Notebook: nanobody variants against an AMP-binding protein

The target is an AMP-binding protein from Nocardia, possibly one domain of it.

Target sequence: ARVNRLARTLIARGVGPEDRVALALRRGVDLVVAMYAVARAGGAYVPVDPDQAAERTDYILRTAAPVLVLTDRATGFTSDIAPVLAVDGAEVAVTPPAPVTDADRL

Starting nanobody (VHH) sequence: QVQLQESGGGLVQPGGSLTLSCAASGYTSGIFLVGWFRQAPGKENEGVAAIDIGNGRATYADSVKGRFTISRDNAKDTVYLRMNSLKPEDTAIYYCASFVIDPRTFIAKPYWGQGTQVTVSS

This is the structural model for those sequences.
Amino acid sequence: ARVNRLARTLIARGVGPEDRVALALRRGVDLVVAMYAVARAGGAYVPVDPDQAAERTDYILRTAAPVLVLTDRATGFTSDIAPVLAVDGAEVAVTPPAPVTDADRL
Amino acid sequence: QVQLQESGGGLVQPGGSLTLSCAASGYTSGIFLVGWFRQAPGKENEGVAAIDIGNGRATYADSVKGRFTISRDNAKDTVYLRMNSLKPEDTAIYYCASFVIDPRTFIAKPYWGQGTQVTVSS
Repeated sequence: ARVNRLARTLIARGVGPEDRVALALRRGVDLVVAMYAVARAGGAYVPVDPDQAAERTDYILRTAAPVLVLTDRATGFTSDIAPVLAVDGAEVAVTPPAPVTDADRL
Repeated sequence: QVQLQESGGGLVQPGGSLTLSCAASGYTSGIFLVGWFRQAPGKENEGVAAIDIGNGRATYADSVKGRFTISRDNAKDTVYLRMNSLKPEDTAIYYCASFVIDPRTFIAKPYWGQGTQVTVSS
């Protein structure tokens, strides 16, 4: 359910093939789940260690040019470079967990 | 470039234990994160555990916390999932995945194993 809810949220935000989604999440199960969800939506994922210096994270984000940055409430990552969405926030929580199909993108 | 082979699955009684292995070969020096997923019939894939290859930090899904332990043997490029106090709801195919970041684009790519069956039944 977590993967499908997140993937459908990403699709609703316009994430698709050729788009990059940055993942400002500590390395762990939640990062793995987020990577799976971005792949289900059809996008590419760019992991960003939120504990690095801001100059390094800004460089990665400017270079990757993601359409969206995912974080969680515990990490609380912020950025001026792209919109930020918390994976455990209300928008994802209310999204139905139905399996994602190719038709969802047409 | 990375090949993964899971092993260690089998049939156990409730309360029993198993240890799964995920052996990596090929270009393993680029792996930064290894995770275990499981797929039970009629259910979505569930992320179970993950280990940060750089610092060894382990994380777990709430459903397995306190019962499962993920660890790594750096010398063998192998990650283990020790599963204790197994329950029938742990029955699933368990898959490992490794993740490699391209240092030029920062895009990550996953590599998946073929899976190993764990069955917990009386």

Structures and outcomes alike are computed, not measured: every verdict on binding rests on a predicted interface score. Residues are numbered sequentially along each chain.

1. The first variant carries F99V, in CDR3 of the binder. It is predicted to be a far weaker hit than the best design so far, here the starting design, which stays in place. F99 sits against V32 and M35 on a target helix; V99 has no placement the model trusts. The likely reason is size: valine lacks the ring and fills less of this greasy contact.

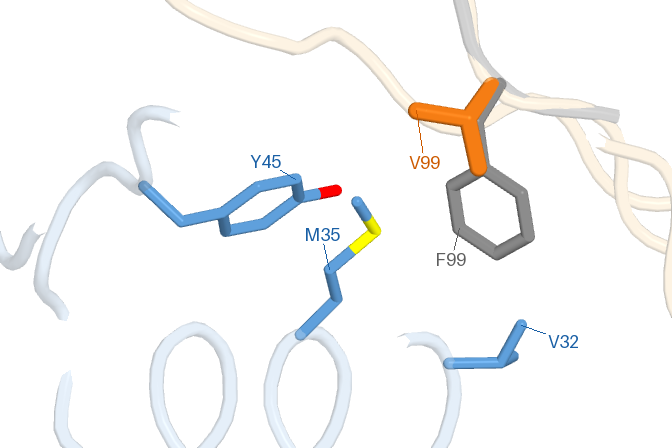
Close-up of F99V, with the old side chain in gray, the new one in orange and target residues V32, M35 and Y45 in blue. The close-ups each come from a single predicted structure, whose polar contacts are dashed; a bond that most other predictions lack is treated as absent in the text.

2. F106I is a substitution further along CDR3. Given this change, the model expects greatly diminished binding, and the starting design is kept. F106 lies among the target's R56, Y59, I60 and T63, while I106 is not placed with confidence. Isoleucine is also hydrophobic, so greasiness alone seems not to be enough; the flat aromatic ring probably matters beside Y59 and its neighbors.

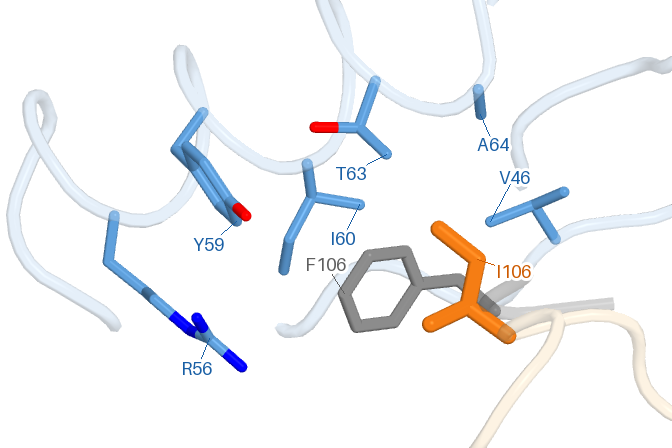
Close-up of F106I, with target residues V46, R56, Y59, I60, T63 and A64.

3. F106G takes the side chain away at the same position. Summary: a predicted setback, though a smaller one than F106I, and the best design so far is unchanged. Glycine has nothing to offer R56, Y59, I60 and T63, and its position is uncertain in the model. That fits a need for the ring, but the contacts do not explain why glycine fares less badly than isoleucine.

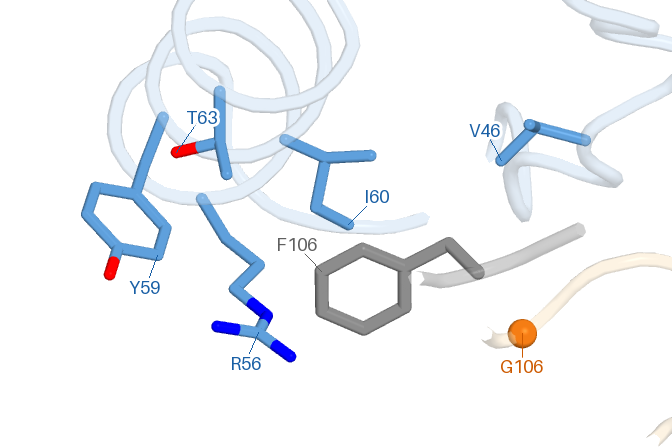
Close-up of F106G, with target residues V46, R56, Y59, I60 and T63.

4. F32D swaps a CDR1 aromatic for an acid. With it, binding is expected to stay about level with the best design so far, and the substitution is not carried forward. F32 touches the target's R27, M35 and P47. D32 gives up the last two but forms a salt bridge with R27, and its backbone hydrogen-bonds to the same residue. Opposite charges probably make up for the lost hydrophobic contact, even as the binder's L33 and D52 let go of R27.

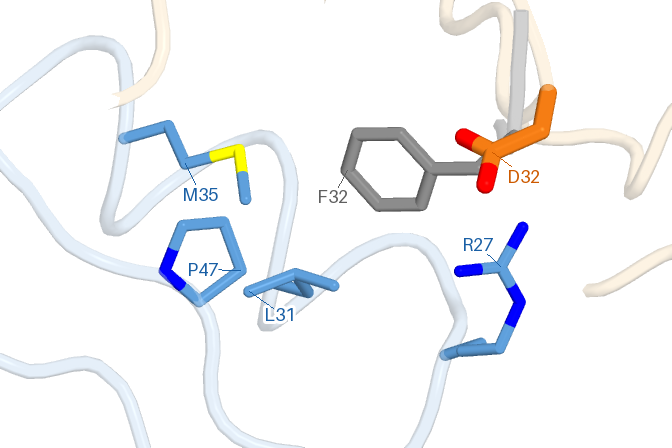
Close-up of F32D, with target residues R27, L31, M35 and P47.

5. D52S is a substitution in CDR2. Against the target, this variant is predicted to perform on a par with the best design so far, which remains the starting design. D52 makes a salt bridge with R27 of the target; S52 has no steady contact. Nearby, the binder's T59 now reaches R27 and hydrogen-bonds to the backbone of G28, which may offset the missing charge pair.

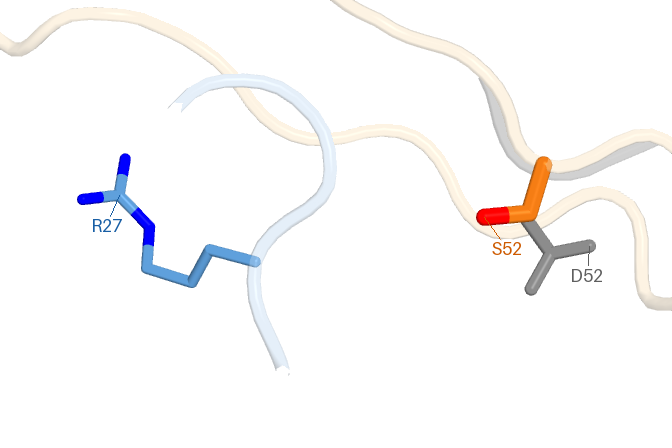
Close-up of D52S, with target residue R27.

6. This variant combines L33Y in CDR1 with A50H in CDR2. Together they likely make a far looser binder, by the model's estimate, so neither is kept. L33 rests on the target's R27, L31 and V32, and A50 on G28 and V29; neither replacement has a dependable placement. Both new side chains are larger and more polar, which may suit this close, largely hydrophobic patch poorly. The pair does not show which one does the harm.

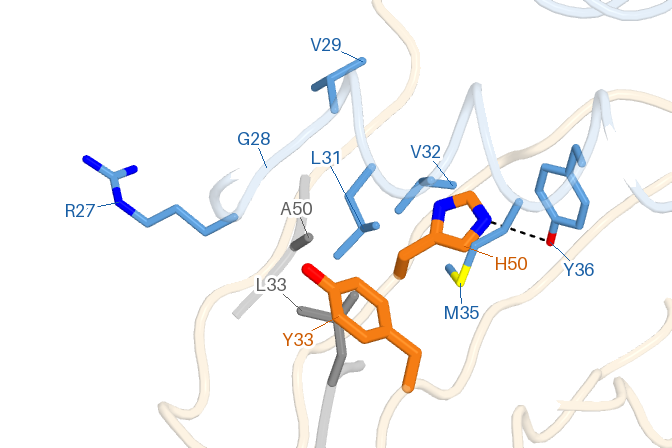
Close-up of L33Y and A50H, with target residues R27, G28, V29, L31, V32, M35 and Y36.

7. L33I and D52P are tried together. The variant is predicted to be a stronger hit than the best design so far, and both substitutions are carried forward. I33 touches the target's G28 and V32, while P52 has no steady contact where D52 had its salt bridge with R27. The binder's A50 also gains V32. Isoleucine keeps position 33 hydrophobic, and D52S already hinted that the salt bridge is dispensable, but the gain cannot be assigned to either change alone.

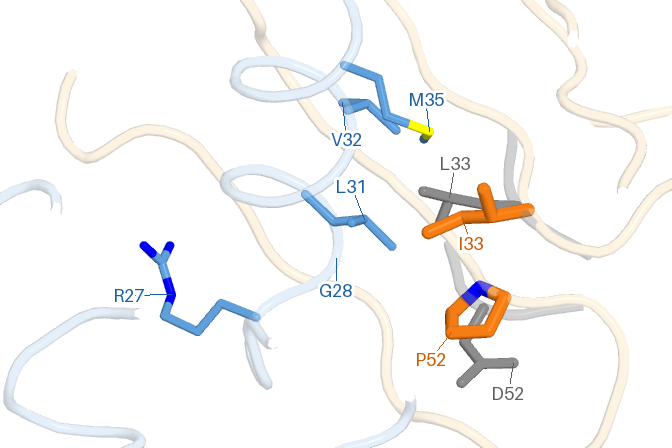
Close-up of L33I and D52P, with target residues R27, G28, L31, V32 and M35.

8. F106N is paired with P110L, both in CDR3. Given the two, the model expects strongly diminished binding, and the best design so far stays. F106 contacts the target's Y59, I60 and T63, and P110 contacts Y45; neither new side chain is confidently placed. Asparagine is polar and has no ring, a likely poor match for the site F106 fills. What P110L adds remains unknown.

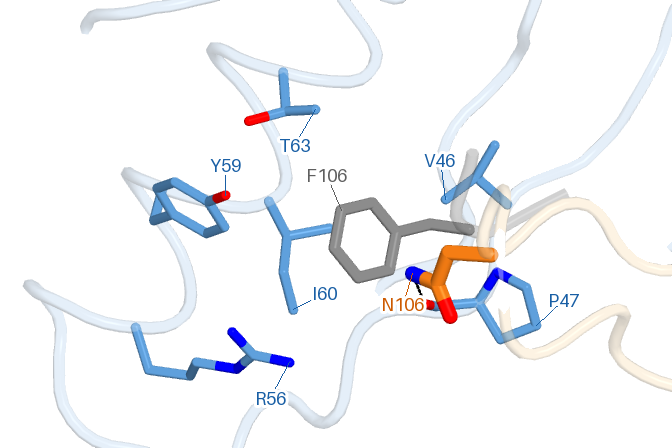
Close-up of F106N, with target residues V46, P47, R56, Y59, I60 and T63.

9. A50D puts an acid into CDR2. Summary: a large predicted setback, and alanine is retained. The small A50 lies against the target's G28, V29 and V32, and D50 finds no reliable position there. A charge facing two valines is probably costly, and any pull from nearby R27 does not appear to compensate.

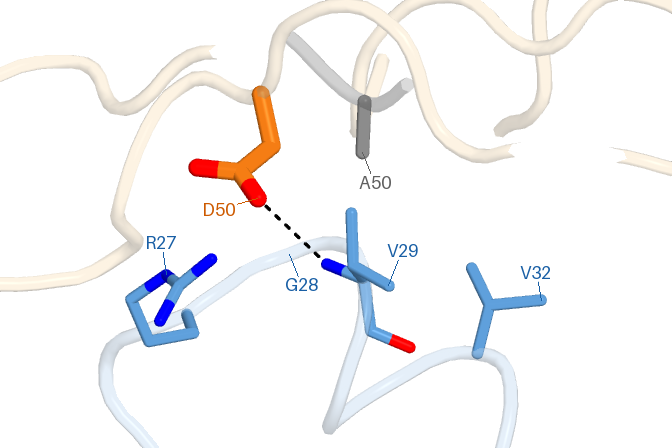
Close-up of A50D, with target residues R27, G28, V29 and V32.

10. K109Y is a substitution near the end of CDR3. With it, binding is expected to increase relative to the best design so far, and Y109 is carried forward. The contacts explain little: lysine and tyrosine alike only graze the target's Y45. The one listed gain is elsewhere, where the binder's F32 touches R27. An aromatic near Y45 may simply suit the spot better than a charged chain.

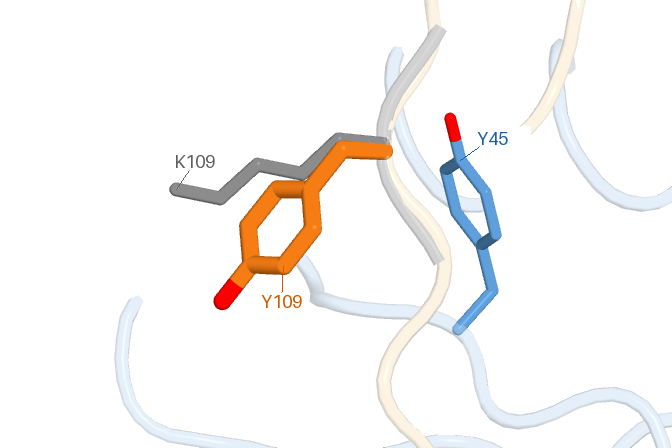
Close-up of K109Y, with target residue Y45.

11. F99W enlarges the CDR3 aromatic. Against the target, this variant is predicted to perform better than the best design so far, and W99 is carried forward. Like F99, it touches V32, M35 and Y45 of the target, but it adds a hydrogen bond to Y45. Tryptophan keeps a broad hydrophobic face and brings a polar group, a plausible source of the gain, even though the binder's F106 loses R56.

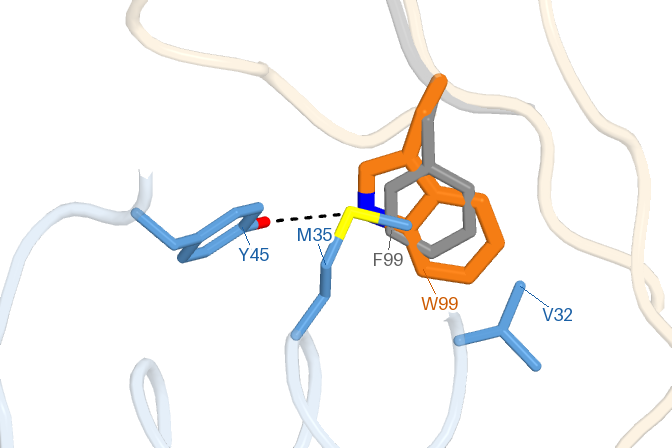
Close-up of F99W, with target residues V32, M35 and Y45.

12. F32L in CDR1 is joined with P110L in CDR3. The pair likely makes a much looser binder, as modelled, and is not kept. F32 contacts L31, M35 and P47 of the target, while P110 only grazes Y45; neither leucine is placed with confidence. Losing the ring at position 32 may hurt, but P110L is present too, so the blame stays shared.

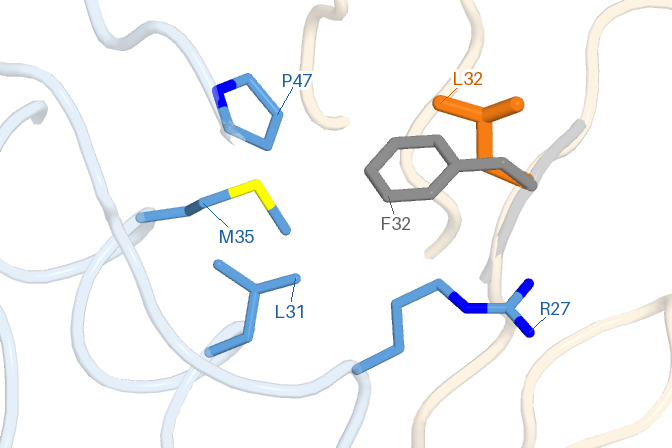
Close-up of F32L, laid onto the earlier design's pose, with target residues R27, L31, M35 and P47.

13. A50F and Y109F change CDR2 and CDR3 together. The variant is predicted to be a far weaker hit than the best design so far, which stands. F50 still touches the target's G28, V29 and V32, yet the whole pose shifts: the binder's I33 and F37 lose V32, and E44 loses its hydrogen bond to the backbone of A1. The bulk of F50 probably forces the chains apart, though any part played by Y109F is not isolated.

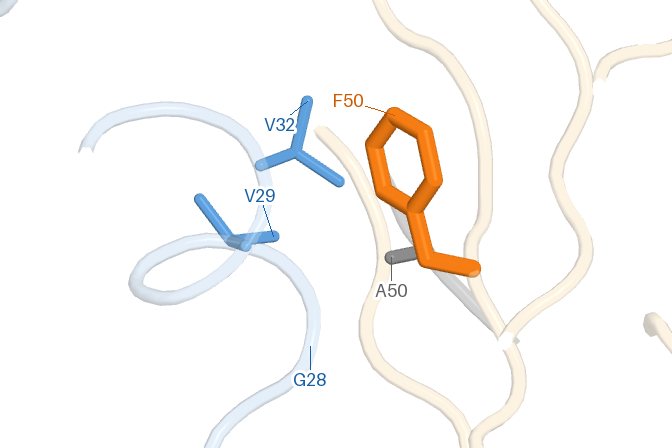
Close-up of A50F, with target residues G28, V29 and V32.

14. F32W tests a larger aromatic in CDR1. Given this substitution, the model expects greatly diminished binding, so F32 remains. W32 keeps M35 and P47 of the target but loses L31. Around it, the binder's I33 loses G28, and E44 loses hydrogen bonds to the backbones of R2 and N4. Tryptophan is probably too big here and disturbs its surroundings.

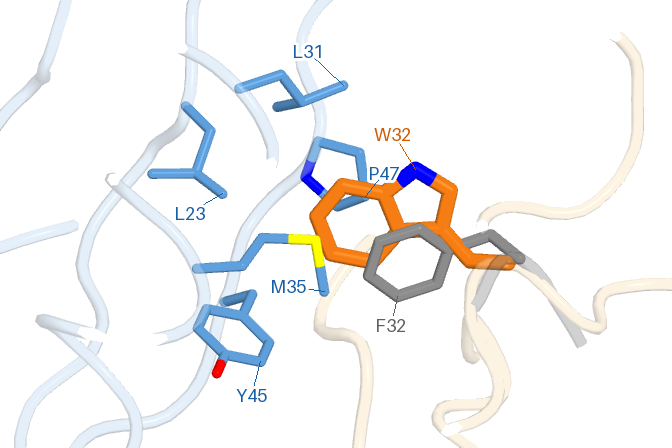
Close-up of F32W, with the old binder laid onto the new pose and target residues L23, L31, M35, Y45 and P47.

15. I107F is another CDR3 substitution. Summary: a predicted setback, and isoleucine stays. I107 touches the target's R20 and A44; F107 keeps R20 but exchanges A44 for V46. The contact count of this side chain hardly differs, so the contacts give no clear reason, though the larger ring may fit less well beside small A44.

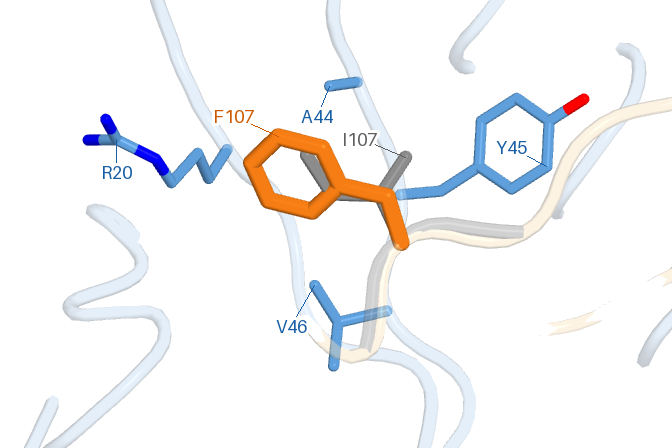
Close-up of I107F, with target residues R20, A44, Y45 and V46.

16. T59W in CDR2 comes with F106S in CDR3. With both in place, binding is expected to decrease sharply relative to the best design so far, which is unchanged. T59 contacts the target's G28 and V29 and hydrogen-bonds to the V29 backbone; F106 contacts Y59, I60 and T63. Neither new side chain has a trusted placement. Small, polar serine probably cannot replace the ring at 106, while the effect of T59W is not separable.

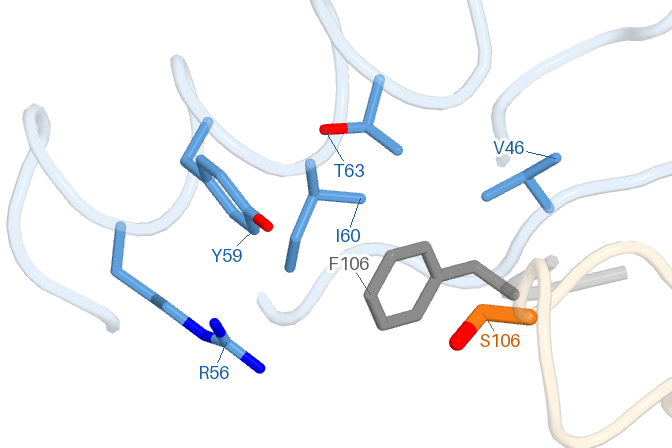
Close-up of F106S, with target residues V46, R56, Y59, I60 and T63.

17. I33V trims the CDR1 side chain. Against the target, this variant is predicted to perform worse than the best design so far, and I33 is retained. I33 touches R27, G28 and V32 of the target; V33 keeps only V32. Valine is slightly smaller, so it likely reaches less of the surface.

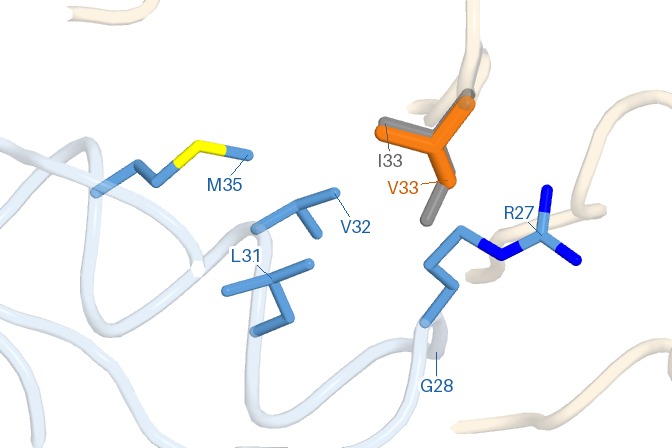
Close-up of I33V, with target residues R27, G28, L31, V32 and M35.

The overall best is therefore the variant from paragraph 11, carrying L33I, D52P, K109Y and F99W. It is predicted to bind far better than the starting design.

Final sequence: QVQLQESGGGLVQPGGSLTLSCAASGYTSGIFIVGWFRQAPGKENEGVAAIPIGNGRATYADSVKGRFTISRDNAKDTVYLRMNSLKPEDTAIYYCASWVIDPRTFIAYPYWGQGTQVTVSS

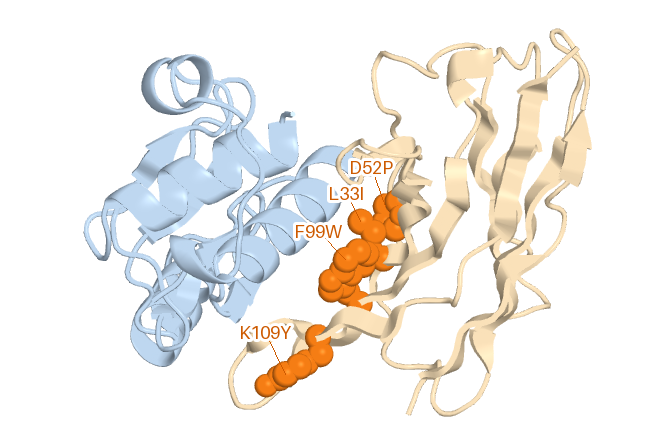
The whole final complex, with the target in pale blue, the binder in pale orange and the side chains that differ from the start as orange spheres.

What this target wants from a binder, as far as the predictions favor anything, is a hydrophobic surface with large aromatics in chosen places. Position 99 favors a big aromatic against V32, M35 and Y45: tryptophan is preferred to phenylalanine, and valine does badly. Position 106 favors phenylalanine beside Y59, I60 and T63; isoleucine and glycine each lose ground alone, and asparagine and serine do so in pairs.

Position 33 favors a mid-sized hydrophobic side chain, with isoleucine ahead of valine. Position 50 should stay small and uncharged: aspartate fails alone, and histidine and phenylalanine appear only in losing pairs. At 32, phenylalanine is the safe choice; tryptophan is disfavored, and aspartate held level in the starting design through its charge pairing with R27. Isoleucine is preferred to phenylalanine at 107.

The salt bridge from position 52 to R27 looks dispensable, since serine holds level and proline belongs to an improved pair. Tyrosine at 109 is favored over lysine, for reasons the contacts leave open. Leucine at 110 and tryptophan at 59 occur only in losing pairs, so caution there is sensible but unproven.